The target is a CopG family transcriptional regulator from Pseudomonas.

Target sequence: MAKEGSIPKKTETLTLRLDPKTKYAIELLARSQKRTLAGAIEWAVERSLSSQMVDTVHGEQPLKTVVDETWYPDDLVGVATLGAHAPHLLNHHESCLWAVIKNTPVLYTELRDAQGKLIYMHQWAQGIIIARDLILEAGIVLSATGELEPIPAKKILELAGEDESFLTKILEEARQAVVPHGTK

Starting minibinder sequence: MTTVKIDEEELSKLSPEDRKKVLKIAEIAKELAEAAEKRGLNVEIYLYFRPDGDGSPSIDVFYKVIID

Predicted starting complex, target first:
């Protein structure tokens, strides 16, 4: 049963250095709309998302689609999802983390046909969350040395309370996705 | 070319129970490779086995689509 009254929102602080004219413009926008400064910024960003087109693995899409499909409360799950969707939008640090996740098949696996069409994709969000420290450590090593240190699937499976049957499930799902419709 | 790669020497070092787990995974990987080949995909599947500190195998499965 929903509780009446205000529910606290989780917010984050962003500190910016802006061109003075741009700061003035944001202030006037907020006043004209009777919003807080933050509210005006959020409104302006929302309006831009639909008109800003970006390239993705699915073709050109509005940035709003990318944000809606790739934002997650866990930032590493978000990195993996954005990396799979539009890797050029990752920064350098995120690209190292994505490279680690992408090369850890228990966490992420995909099959594509010769035309690049996705046939099968496995992304284990809970595994990424559980393996956070392992992923971050491997990302640091990759960034510092250029070498990708493999994360053994067994380490992640043990942390998650899973066994080798998890690997069997992933392979069987991939096999079913490759088989034409009507043979299941 | 679609392949499943398995190290028979390392496989022979496993207990009978662990060997069955690896062979079941390998069997399913071979079925995936066969299905992929029929669809014109080149998939390399690598099964790596190594002893853990407790004697059980660490099994890692990697696969990629190879496009020539």
């Amino acid at each position: 049963m929903a509780k009446e009254g205000s529910i606290p929102k989780k917010t984050e602080t962003l500190t910016l250095r802006l061109d003075p004219k741009t700061k003035y413009a944001i202030e006037l926008l907020a006043r004209s709309q009777k919003r807080t400064l933050a509210g005006a910024i959020e409104w302006a960003v929302e309006r831009s998302l639909s008109s800003q087109m970006v390239d993705t693995v699915h073709g050109e899409q509005p940035l709003k689609t990318v944000v809606d499909e790739t934002w997650y409360p866990d930032d590493l799950v978000g990195v993996a999802t954005l990396g799979a969707h539009a890797p050029h939008l990752l920064n350098h640090h995120e690209s190292c983390l994505w490279a680690v996740i992408k090369n850890t098949p228990v966490l992420y696996t995909e099959l594509r046909d010769a035309q690049g069409k996705l046939i099968y994709m496995h992304q284990w969000a809970q595994g990424i969350i559980i393996a956070r420290d392992l992923i971050l450590e491997a990302g640091i090593v990759l960034s510092a040395t250029g070498e990708l240190e493999p994360i053994p699937a067994k380490k992640i499976l043990e942390l998650a309370g899973e066994d080798e049957s998890f690997l069997t499930k992933i392979l069987e799902e991939a096999r079913q996705a490759v088989v034409p419709h009507g043979t299941k | 070319m679609t392949t499943v790669k398995i190290d028979e020497e390392e496989l022979s070092k496993l207990s009978p129970e662990d060997r069955k787990k690896v062979l079941k995974i390998a069997e399913i990987a071979k079925e995936l490779a066969e299905a992929a080949e029929k669809r014109g995909l080149n998939v390399e599947i690598y099964l790596y086995f190594r002893p853990d500190g407790d004697g059980s195998p660490s099994i890692d499965v990697f696969y990629k689509v190879i496009i020539d």

Structures and binding changes alike come from computed predictions of each variant's interface, not from measurements.

Step 1 makes L32D in the starting design, our initial parent sequence. L32, on the binder's second helix, rests against A174 and R175 of a target helix. The variant is predicted to bind far less strongly than the parent sequence and is set aside. No reliable bound arrangement emerges, so we can only infer the reason: a short, charged side chain probably suits this site poorly, since leucine supplies nonpolar packing there.

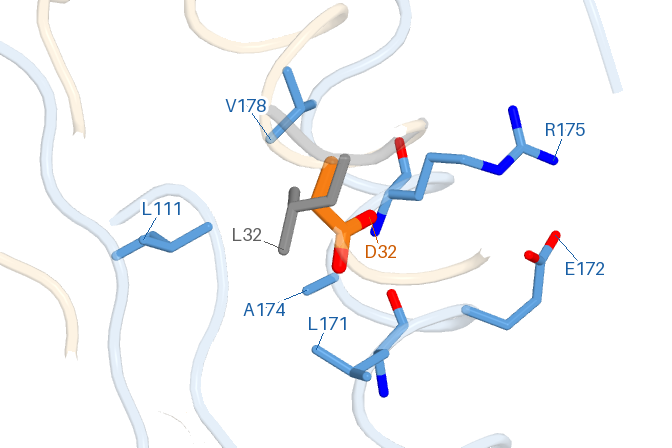
L32D laid onto the parent's pose, with the old side chain gray, the new one orange, and target residues including L171, A174 and R175 blue. Only one of the repeated predictions is pictured each time, with dashes for its possible hydrogen bonds; the text counts only contacts that most of the models share.

Step 2 is L41I, in a binder loop where leucine touches the target's D113 and I119. With this mutation, predicted affinity is preserved, and the parent sequence stays as it is. Isoleucine keeps both contacts and reaches target V178, while binder Y63 gains a hydrogen bond to target T109. The site apparently accepts either hydrophobic shape.

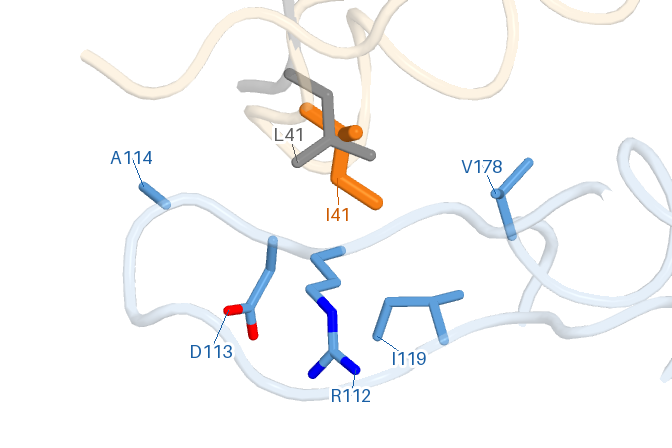
L41I beside target D113, I119 and V178.

Step 3, L32A, returns to the binder leucine lying against target A174 and R175. Following the mutation, the modelled complex shows severely impaired binding, so leucine stays. The variant cannot be placed on the target with confidence. Because alanine adds no charge, losing the leucine's bulk seems enough to do the damage.

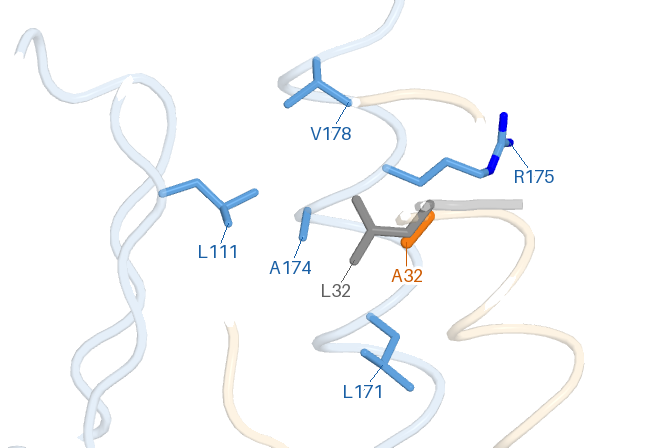
L32A among target L171, A174, R175 and V178.

Step 4 is R39F. This arginine, on the binder's second helix, leans on target I119 and V178 and hydrogen-bonds to the target backbone at A177 and V178. The variant shows greatly reduced predicted binding and is dropped. Its position on the target is uncertain, but a phenyl ring cannot donate those hydrogen bonds, which may explain the loss.

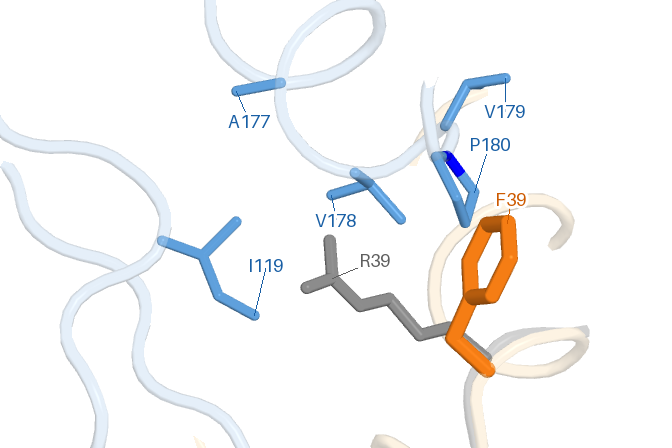
R39F near target I119, A177 and V178.

Step 5 makes L32V, again replacing the binder's contact with target A174 and R175. The prediction is that it binds less strongly than the parent sequence, which is retained. Once more there is no trustworthy bound structure. The penalty is smaller than with alanine or aspartate, suggesting that valine supplies part of the hydrophobic bulk required but lacks leucine's reach.

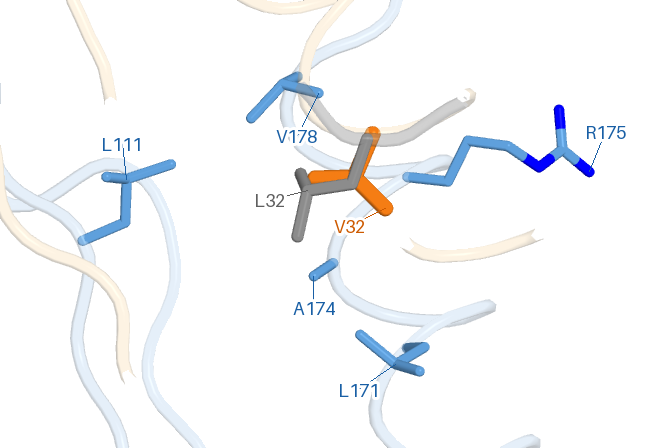
L32V with target L171, A174 and R175.

Step 6 is F62M, on the binder's third strand, where the ring lies against target P105. Computed affinity holds about level, and the mutation is not carried forward. Methionine only grazes the proline, so close ring packing there seems to contribute little in this parent sequence.

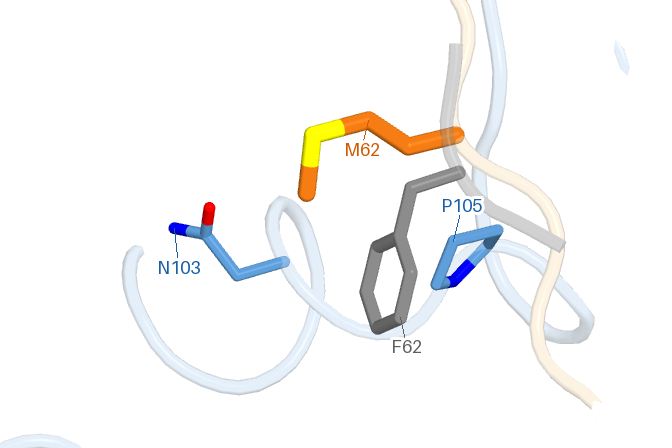
F62M next to target N103 and P105.

Step 7 is V65Q, farther along the same strand, where valine contacts target L111. Following this mutation, the complex shows greatly improved predicted binding, and the variant becomes the parent sequence. Glutamine lies against target R112 and hydrogen-bonds to its backbone; elsewhere, the backbone of binder S56 gains a hydrogen bond to target K154. The likely advantage is that a longer side chain ending in an amide can satisfy a backbone polar group, which valine's side chain cannot do.

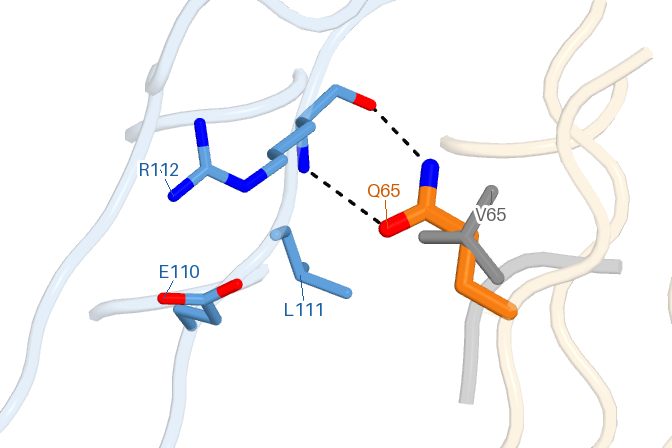
V65Q alongside target E110, L111 and R112.

Step 8 makes F62W. In the current parent sequence, this binder phenylalanine touches target P105 and P150. The variant shows reduced modelled binding and is not kept. Tryptophan contacts target N103 and P105 but leaves P150, and binder L41, V43 and D52 lose their packing against target V178, L111 and K154, respectively. A site that tolerates flexible methionine may be unable to fit the larger ring without shifting the binder.

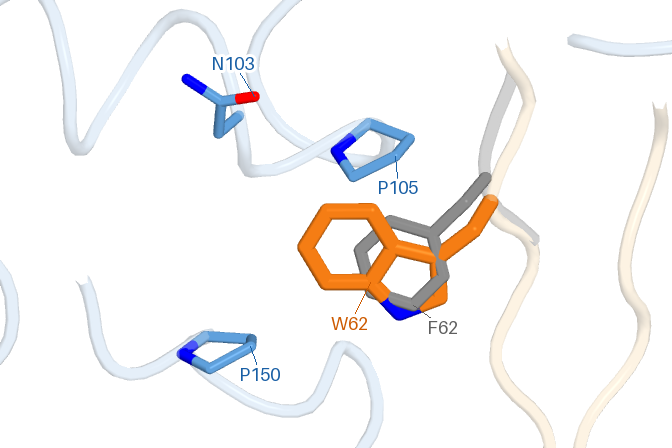
F62W with target N103, P105 and P150.

Step 9, R39E, reverses the charge of the binder arginine that touches target I119 and V178 and bonds to the backbone of A177 and V178. The variant is expected to bind far less strongly than the parent sequence, so arginine remains. Glutamate touches only target P180, and new hydrogen bonds from binder S58 and Q65 do not compensate. Like phenylalanine, it cannot donate to backbone carbonyls, which is probably what the end of this target helix requires.

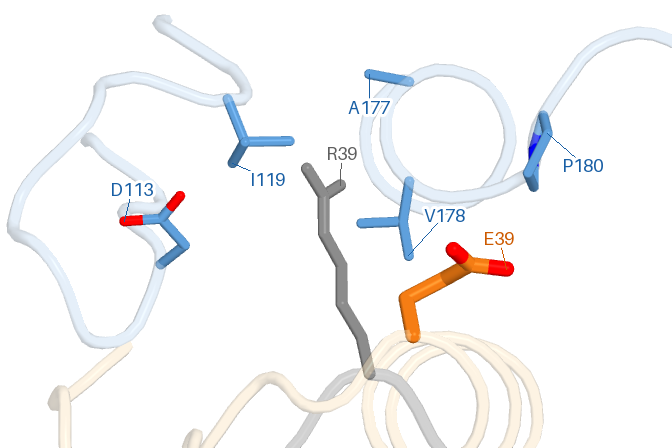
R39E near target I119, A177, V178 and P180.

Step 10 is I28A, on the binder's second helix, where isoleucine meets target T168 and L171. With this mutation, predicted affinity climbs, and the parent sequence now carries V65Q+I28A. Alanine retains the contact with target L171. Binder I25 gains packing against target L167, while binder V61 loses its contact with L171. A smaller side chain plausibly lets the two helices settle together more comfortably.

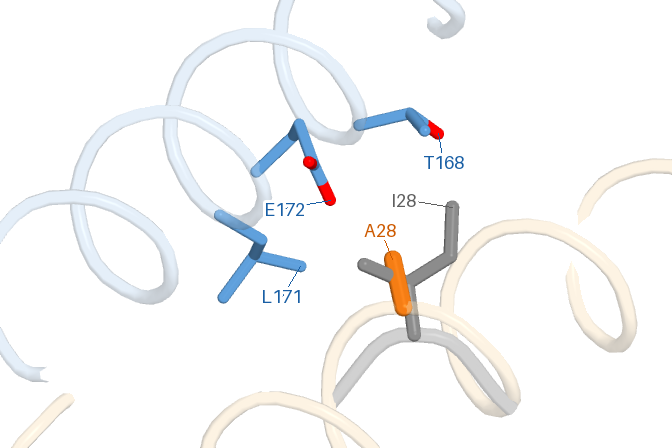
I28A facing target T168, L171 and E172.

Step 11 makes S58A in the binder's third strand, where serine hydrogen-bonds to the target backbone at A153 and K154. The resulting complex shows sharply impaired computed binding, and serine is retained. Alanine scarcely reaches target K154, and binder A29 loses contact with target L171. The mutation removes only a hydroxyl group, so its hydrogen bonds are the likely source of the difference.

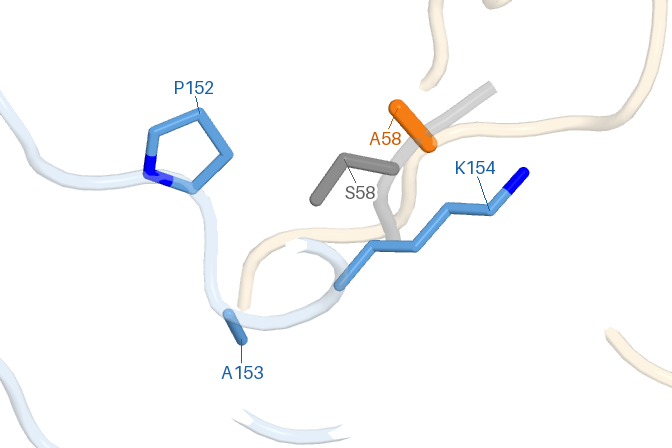
S58A beside target P152, A153 and K154.

Step 12 is E31D, shortening a glutamate on the binder's second helix that sits near the similarly charged target E172. The variant shows essentially unchanged predicted binding and is not adopted. Aspartate is no longer close to that charge and just brushes target R175, while binder F62 loses contact with target P150. Either the repulsion is minor or its relief is offset.

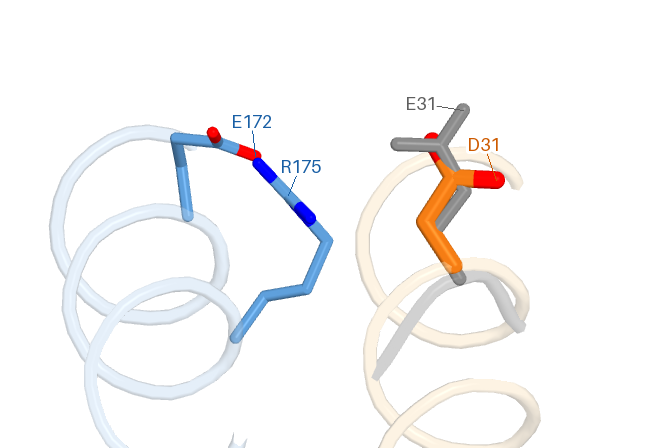
E31D with target E172 and R175.

Step 13 is D52E. This binder loop aspartate lies against target K154 and forms a salt bridge with it, close to the negative charge of target E158. The variant is predicted to bind about as strongly as the parent sequence, which stays in place. Glutamate still touches the lysine, without the salt bridge or the close approach to E158. Losing an attraction and a repulsion together may leave little net effect.

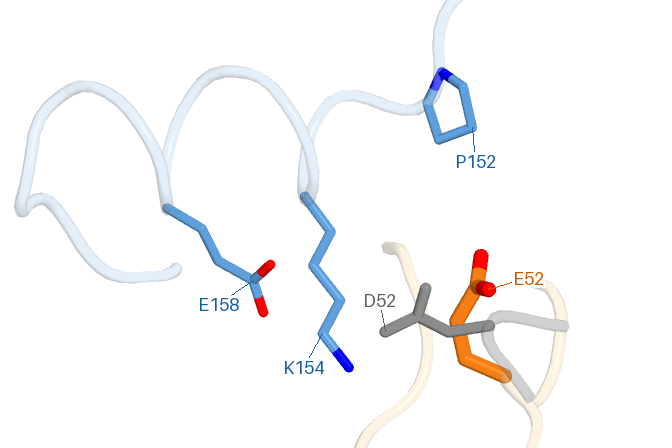
D52E near target P152, K154 and E158.

Step 14 makes R50V on the binder's second strand, where arginine rests on target P150 and hydrogen-bonds to its backbone. Here modelled affinity falls steeply, and the mutation is discarded. Valine touches target P152 instead, and binder I25, A29 and D52 lose packing against target L167, L171 and K154, respectively. The long, hydrogen-bonding arginine may help seat the wider interface.

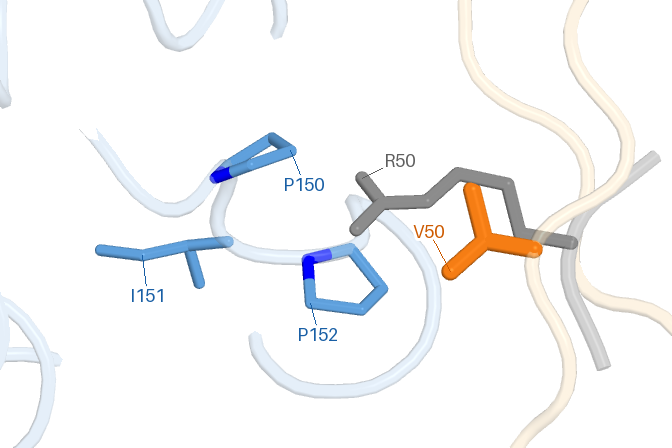
R50V beside target P150, I151 and P152.

Step 15 is Y63D. This tyrosine, on the binder's third strand, spans target P105, T109 and L171. After the mutation, the complex shows heavily impaired predicted binding, so tyrosine stays. Aspartate finds no consistent partner, and binder I25, V43 and D52 also lose packing contacts. A small carboxylate presumably cannot replace a broad ring across this largely nonpolar patch.

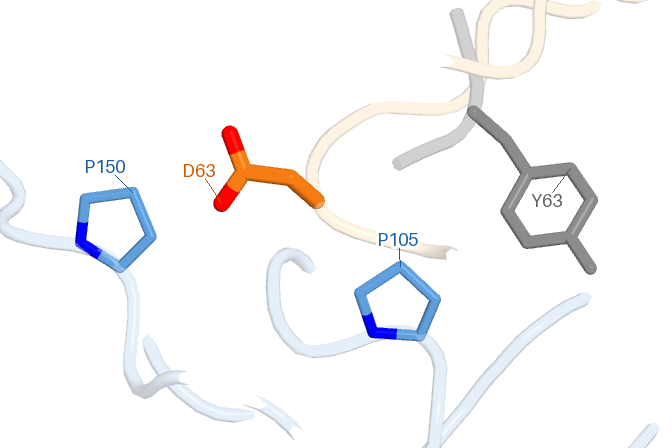
Y63D, with the old binder laid onto the new pose, near target P105 and P150.

Step 16, R50I, again replaces the binder arginine that touches target P150 and bonds to its backbone. The variant shows much reduced computed binding and is left behind. Like valine, isoleucine contacts target P152; binder A29 loses its packing against target L171, and binder S56 its backbone hydrogen bond to target K154. Extra hydrophobic bulk brings no rescue, which points to arginine's reach and hydrogen bonding as the useful features.

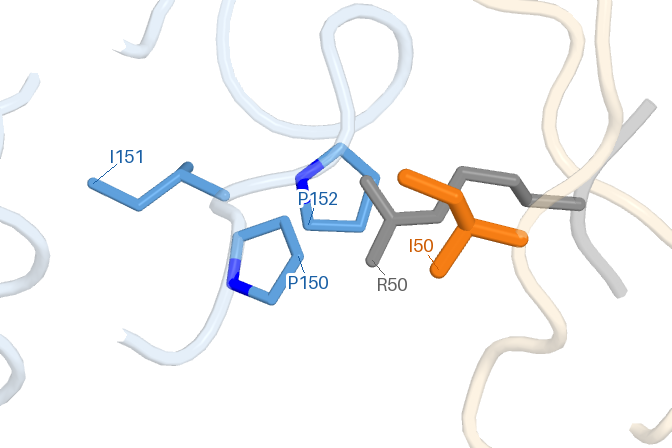
R50I with target P150, I151 and P152.

Step 17 is D52F, at the binder aspartate that pairs with target K154 near E158. The variant is expected to bind about as strongly as the parent sequence and is not taken up. The ring lies against target K154, K155 and E158, and binder Y63 gains contact with target L111. Binder S56, however, loses its hydrogen bond to target K154, and binder D60 its packing against target P152. Together with D52E, this suggests that the salt bridge is dispensable.

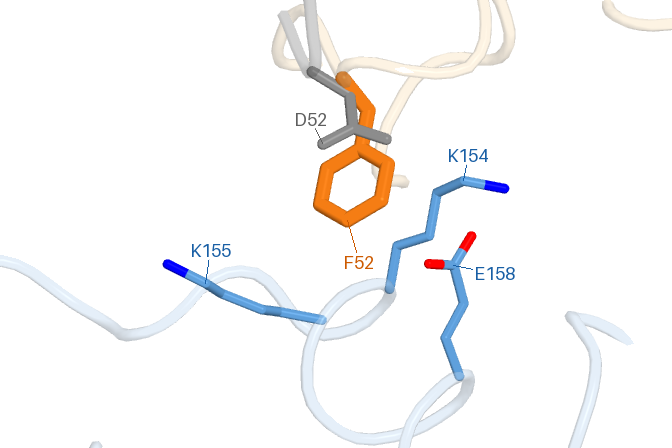
D52F among target K154, K155 and E158.

The best design overall is V65Q+I28A, which has a confidently modelled interface and is predicted to bind far better than the starting design.

Final sequence: MTTVKIDEEELSKLSPEDRKKVLKIAEAAKELAEAAEKRGLNVEIYLYFRPDGDGSPSIDVFYKQIID

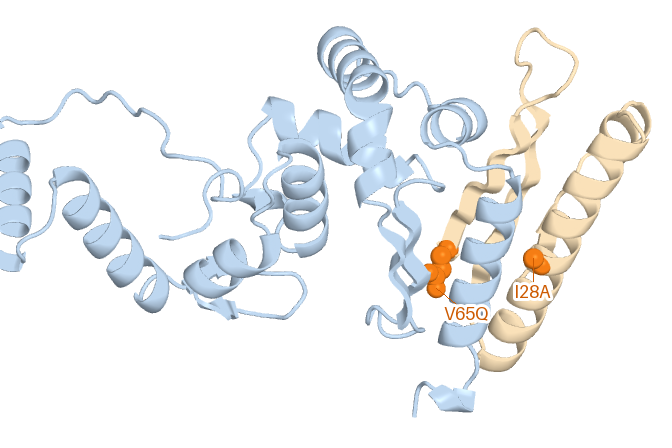
The whole final complex, with the target pale blue, the binder pale orange, and the V65Q and I28A side chains as orange spheres.

For this target, the predictions favor binder side chains that hydrogen-bond to its backbone: R39 to target A177 and V178, R50 to target P150, S58 to target A153 and K154, and Q65 to target R112. They also favor hydrophobic packing of a suitable size. On the binder, that means leucine at 32 against target A174 and R175, tyrosine at 63 across target P105, T109 and L171, and a small alanine at 28 beside target L171. Binder positions 31, 41 and 52 tolerate the replacements tried without a clear gain, as does 62 with methionine.

The changes to avoid in the binder, according to the predictions, are shrinking L32, putting an acidic residue at 32, 39 or 63, exchanging the hydrogen-bonding side chains at 39, 50 or 58 for nonpolar ones, and enlarging F62 to tryptophan.